# Mutating a nanobody against phosphoribosyl-AMP cyclohydrolase

Target, phosphoribosyl-AMP cyclohydrolase from Geodia barretti: MKILSELKYDRDGLVAAVIQDETNNEILMVGYMNTEAIRETLNAGRVCFWSRSRQKLWIKGETSGHTQTVKSIAVDCDGDALLIKG

Starting nanobody, numbered sequentially along the chain: DVQLVESGGGLVQAGGSLGLSCAASGTTSNIITMGWYRQAPGKQREMVATSISTDNLNYADSAKGRFTISRDNAKNTVYLQMNSLKPEDTAVYYCNYVKEETEYKLKFYWGQGTQVTVSS

The predicted pose of the binder on its target:
Amino acid sequence: MKILSELKYDRDGLVAAVIQDETNNEILMVGYMNTEAIRETLNAGRVCFWSRSRQKLWIKGETSGHTQTVKSIAVDCDGDALLIKG
Amino acid sequence: DVQLVESGGGLVQAGGSLGLSCAASGTTSNIITMGWYRQAPGKQREMVATSISTDNLNYADSAKGRFTISRDNAKNTVYLQMNSLKPEDTAVYYCNYVKEETEYKLKFYWGQGTQVTVSS
């Protein structure tokens, strides 16, 4: 997929991901993703981040059930961030 | 835009079978993934099966050996055959199509969901 090949990861293999509510455009959060987190987000259809402090994946909203279905994923024009609407 | 129409849900006894279908209409070029997800009350939506192509299929562990995804690209339709159903398969099942909107943007289309209820 081109979305993965266009990303510019930082020295720790991470890219910023900005999560925005598709209906009202509020910024819901900003987190970081490595390639595994991006792959999981694409495969599961819900946002999955990488936690540096815990060295593992984590999924926003997994206990509440709230609004984690992905509506779109775009790479920003500089290739160093993802915009994910959900 | 892509519009999705799901069908095939219903009530079935444990051990039974159901077949789901989901037809896409509208601008269906560049659809790369078709899939099925489910959400039980109080739980997260989870992947059940996805098809990137006729030869690239992915299944959740809970579905392996019991569920089969297939796609008919000429009809822009994805199917899920569910066999040996268990009460824990009870959920709303959603179809999902992923389209490459541009070289740099993927758009996810979701159906309205169809209820599957498995009684013991």

All structures and binding outcomes here are computational predictions, with no measurements behind them.

1. The binder mutations Y104H, L106Y and F108I, all in CDR3, together give a large predicted loss. In the starting design, Y104 rests against target E6, L106 against M1 and I3, and F108 against L42, V70, K71 and I73. Their backbones also hydrogen-bond to target V75, I73 and K71, respectively, like a strand joining a sheet. The mutant cannot be placed reliably on the target, so the responsible mutation is unclear. The starting design remains the running best.

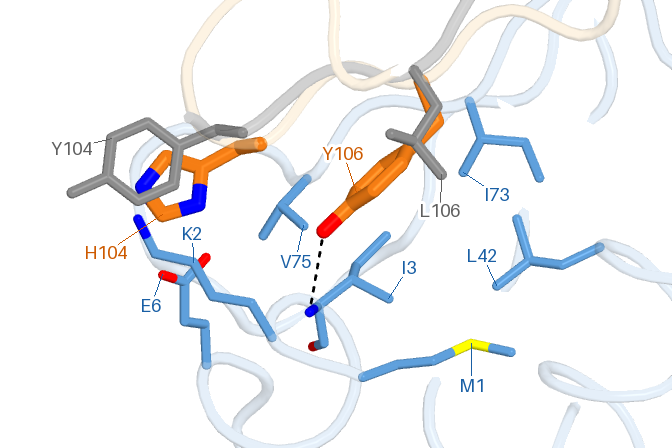
Y104H and L106Y near target M1, I3, E6, I73 and V75, with old side chains in gray, new ones in orange and target residues in blue. The close-ups each come from a single predicted structure, whose polar contacts are dashed; only those that persist from model to model count as bonds in the text.

2. K105Y is predicted to be tolerated, with essentially no change. The binder's lysine lies against target A74, and tyrosine keeps that contact while reaching S72. Lying between the residues that pair with the target backbone, this position seems to need no positive charge and to gain little from a ring. Lysine stays.

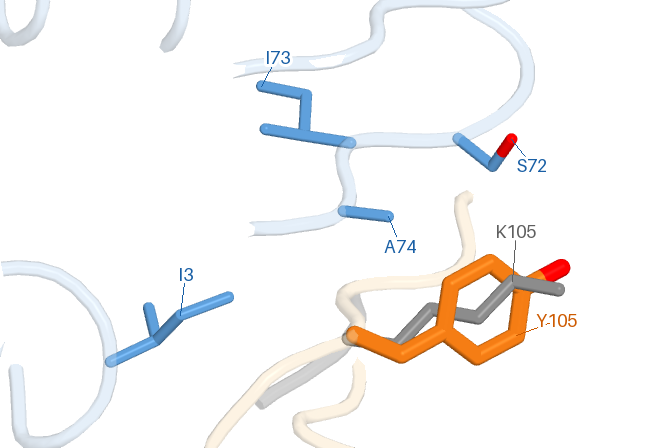
K105Y beside target S72 and A74.

3. Y104R with K107Q brings a large predicted gain and becomes the running best. Binder R104 keeps the backbone bond to target V75, packs against that residue, forms a salt bridge with E6 and hydrogen-bonds to the D76 backbone. A long, positive side chain plausibly suits this acidic neighborhood. Binder Q107 hydrogen-bonds to the target's K71 backbone, where lysine only grazed the surface. Meanwhile, binder E103 loses its salt bridge to target K2, and binder E100 settles against that lysine. The two mutations share the credit.

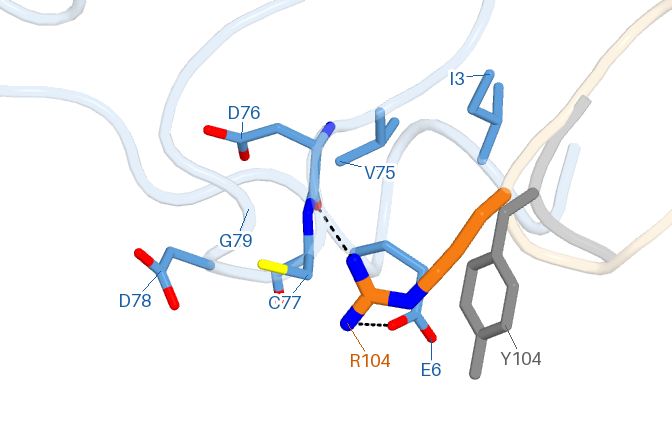
Y104R near target E6, V75 and D76.

4. E100Q and R104S together are predicted to be severely damaging. Binder E100 was lying against target K2 and bonding to its backbone, while R104 paired with E6. Both charges are removed, and serine is probably too short to replace arginine's contacts. No dependable complex emerges to separate the effects, and neither mutation is kept.

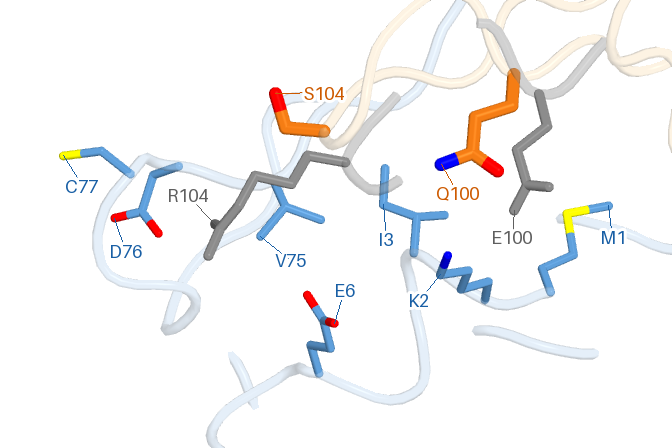
R104S and E100Q near target K2, E6, V75 and D76.

5. L106H causes a large predicted loss and is dropped. The binder's histidine still touches target I3 and keeps the backbone bond to I73, although E100 no longer packs against target K2. These contacts hardly explain so large an effect. A likely reason is that a flat, polar ring sits poorly among aliphatic side chains.

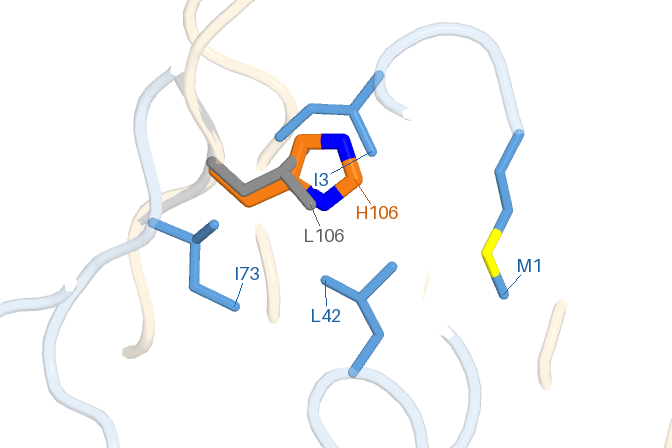
L106H beside target I3, L42 and I73.

6. The combination of M34K, V98I and E103P is predicted to be advantageous, and replaces the running best. Binder E103 sat close to the like charge of target E6. Proline removes that charge, nestles against K2 and E6, and accepts a backbone hydrogen bond from I3. It may also stiffen CDR3. Binder I98 just brushes target L42, which L106 now contacts too, while position 34 in CDR1 has no consistent target contact before or after. Proline offers the most visible explanation, but its contribution is not isolated.

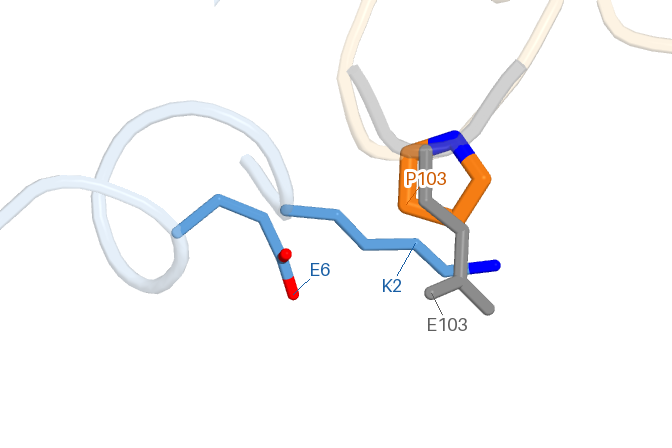
E103P beside target K2 and E6.

7. With I98V, R104N and L106F, the predicted loss is large. On the binder, valine shortens a side chain that scarcely reaches target L42, asparagine removes the charge facing E6, and phenylalanine adds bulk beside I3 and L42. The model finds no convincing binding arrangement, leaving the individual effects unresolved. The running best stands.

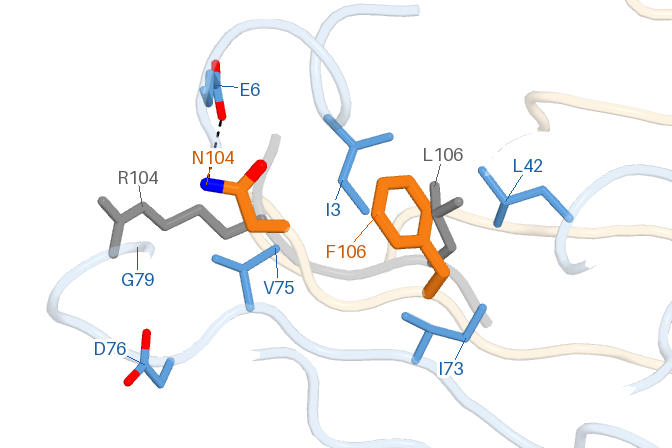
R104N and L106F near target I3, E6, L42, I73 and V75.

8. L106I is predicted to be tolerated, without improving on the running best. The binder's isoleucine preserves the packing against target I3 and L42 and the backbone bond to I73. Nearby, binder E100 trades a salt bridge with target K2 for a bond to its backbone. Set beside the histidine result, this suggests that aliphatic character matters more than the position of the branch. Leucine is retained.

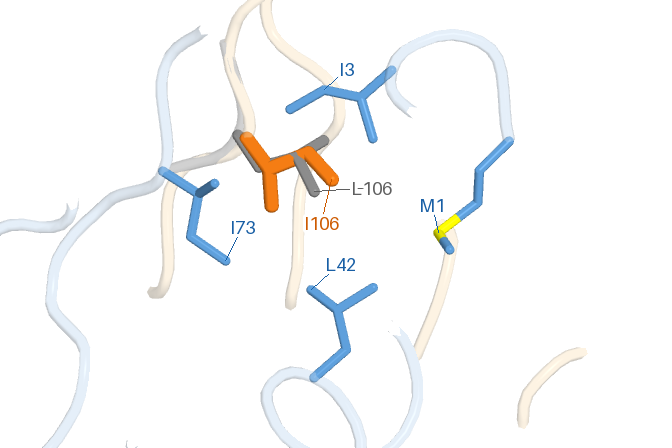
L106I beside target I3, L42 and I73.

9. R104N alone is predicted to be highly damaging. The binder's asparagine keeps only the backbone bond to target V75, giving up the E6 salt bridge, the side-chain packing and the bonds to the D76 and C77 backbones. Binder E100 and P103 also lose contact with target K2. Arginine's reach and charge therefore appear to steady this whole part of the loop, and it stays. This mutation could by itself account for the loss in mutant 7.

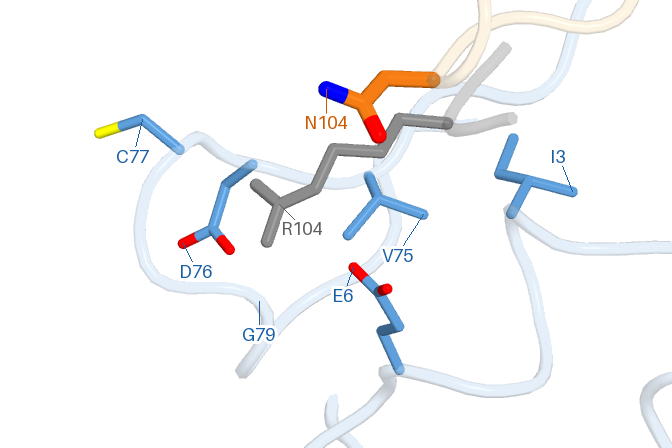
R104N near target E6, V75, D76 and C77.

10. F108W gives a predicted loss and is set aside. The binder's tryptophan touches target L42, V70, K71 and I73, just as phenylalanine does, and keeps the backbone bond to K71. Its neighbors fare less well: binder L106 loses target L42, W110 loses G45, and R45 loses its backbone hydrogen bond with R46. The larger ring may be crowding the interface.

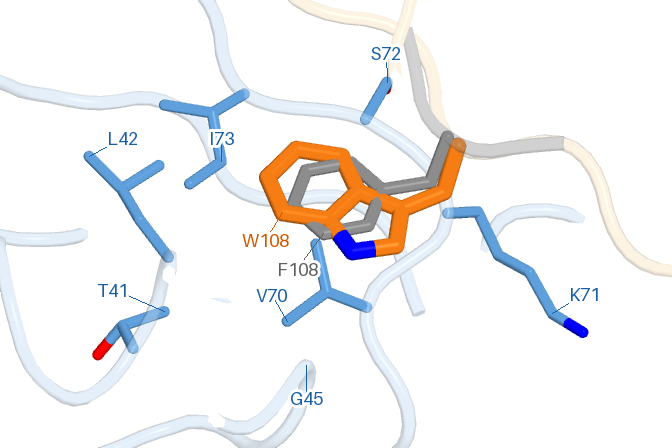
F108W among target L42, V70, K71 and I73.

11. Combining K105F, L106F and F108Y is predicted to be strongly damaging. Binder F105 adds a contact with target S72, and Y108 adds a hydrogen bond to the L42 backbone, but F106 no longer touches L42. The bonds from binder Q44 to target R46 and from binder P103 to target I3 also disappear. Since a ring was tolerated at 105, bulk at 106 or 108 is the likelier problem, though this mutant cannot establish that. None is carried forward.

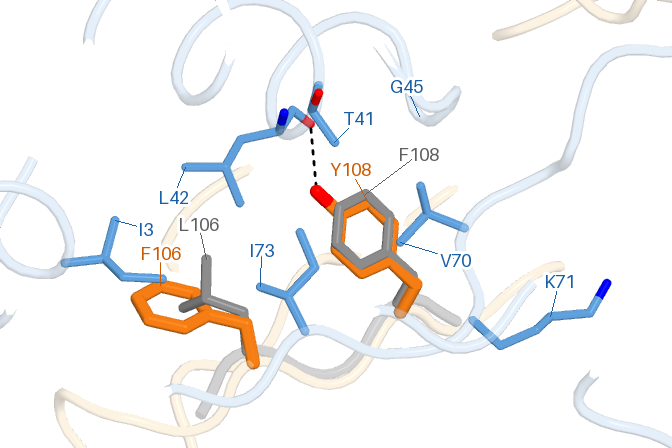
F108Y and L106F near target I3, L42, V70, K71 and I73.

12. I98V, L106G and F108T together are predicted to be tolerated, leaving the running best in place. The nanobody, however, docks differently. Its V98 now lies against target I27, M29 and V30, T108 skims I27 and L28, and G106 has no persistent contact. Because the original packing around target I3 and L42 has been exchanged for another arrangement, the tie says little about small residues at the original site.

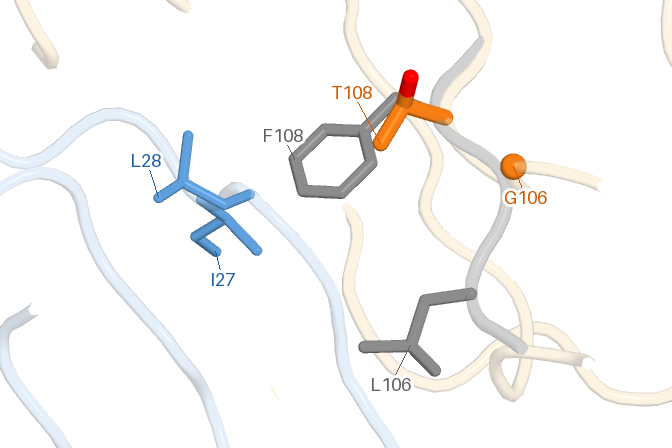
F108T and L106G with target I27 and L28, the old binder laid onto the new pose.

13. T33L in CDR1 yields a predicted gain and becomes the running best. The binder's threonine made no lasting contact, whereas leucine reaches target L42. Binder I98 now packs properly against L42 as well, and E100 bonds to the target's K2 backbone. The longer nonpolar side chain probably completes a hydrophobic cluster around L42, and here the gain belongs to a single mutation.

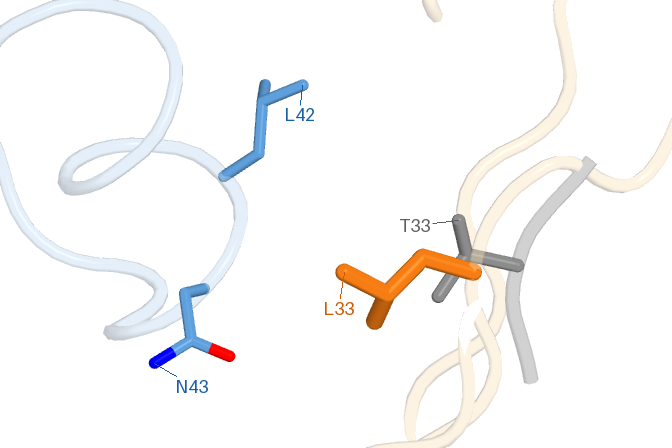
T33L beside target L42 and N43.

14. A large predicted loss follows from L33S, E100L and F108I, which are all discarded. Binder S33 loses target L42, and L100 loses K2. Binder I108 keeps the backbone bond to target K71 but packs only against K71 and S72, away from L42, V70 and I73. Binder T50 also loses its hydrogen bond to target N43. Weakening the L42 cluster and the hold on K2 at once may explain the damage, but the shares are unknown.

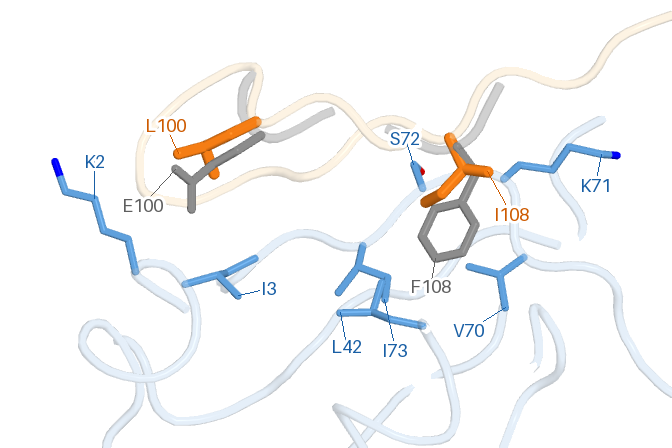
F108I and E100L near target K2, L42, K71 and S72.

15. T50R, P103G and R104D are predicted to be very damaging in combination. The binder's T50, in CDR2, was bonded to target N43, and P103 lay against K2 and E6. Arginine adds bulk, glycine loosens the loop, and aspartate puts a negative charge where R104 paired with E6. Repulsion is a plausible cause, but there is no trustworthy complex to inspect. The running best is unchanged.

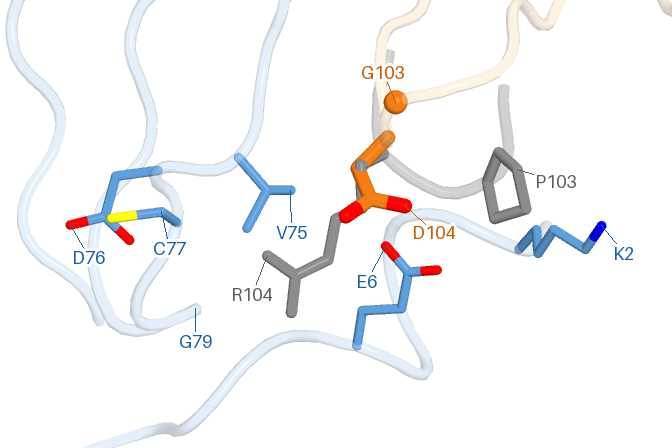
R104D and P103G near target K2, E6, V75 and D76.

16. F108A is predicted to be tolerated, with no net gain, so phenylalanine stays. The binder's alanine gives up target L42, V70 and I73, keeping only the packing and backbone bond with K71. Binder T50 gains packing against target N43, while R45 and W110 lose the same contacts as with F108W. The contacts do not explain why this costs so little. Perhaps backbone pairing matters more than the ring, at least with L33 covering target L42.

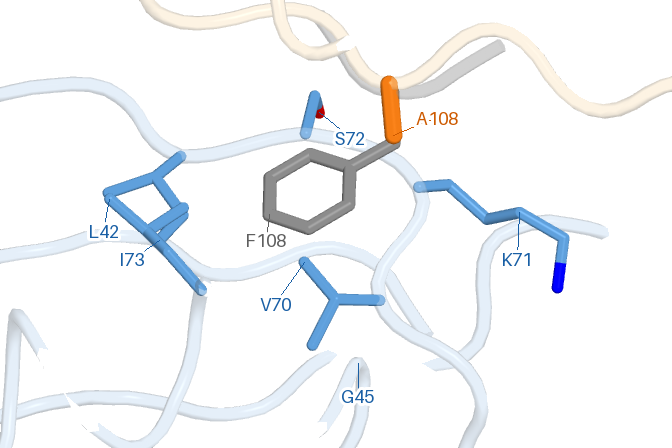
F108A near target L42, V70, K71 and I73.

The overall best is mutant 13, which carries T33L, M34K, V98I, E103P, Y104R and K107Q and shows a large predicted gain over the start.

Final nanobody: DVQLVESGGGLVQAGGSLGLSCAASGTTSNIILKGWYRQAPGKQREMVATSISTDNLNYADSAKGRFTISRDNAKNTVYLQMNSLKPEDTAVYYCNYIKEETPRKLQFYWGQGTQVTVSS

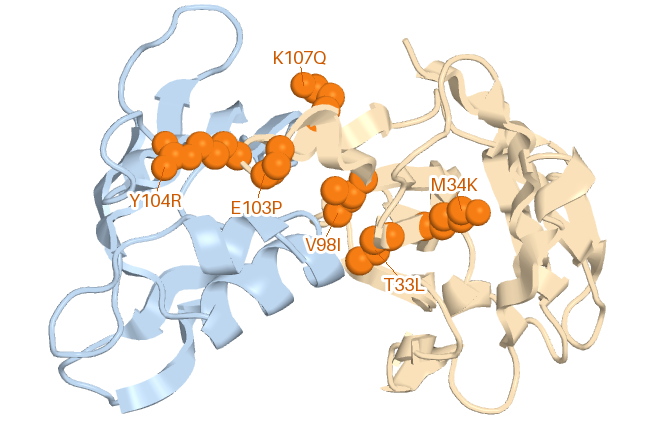
The final complex, with the target in pale blue, the binder in pale orange and side chains that differ from the start as orange spheres.

The predictions favor a CDR3 whose backbone at 104, 106 and 108 pairs with target V75, I73 and K71. The clearest side-chain preferences are arginine at binder 104, reaching target E6 and the D76–C77 backbone, leucine or isoleucine at 106 against I3 and L42, and leucine at 33 against L42. Binder I98, P103 and Q107 arrived in advantageous combinations, and E100 holds target K2, but none was tested alone. Binder framework residues Y37, Q44, R45 and W110 extend the interface over target N43–R46, T69 and V70, and were never varied.

There is latitude at binder 105, which accepts lysine or tyrosine, and at 108, which accepts phenylalanine or alanine. The predictions disfavor short neutral or acidic residues at 104, rings at 106 and tryptophan at 108, with the evidence firmest for the single mutations R104N, L106H and F108W.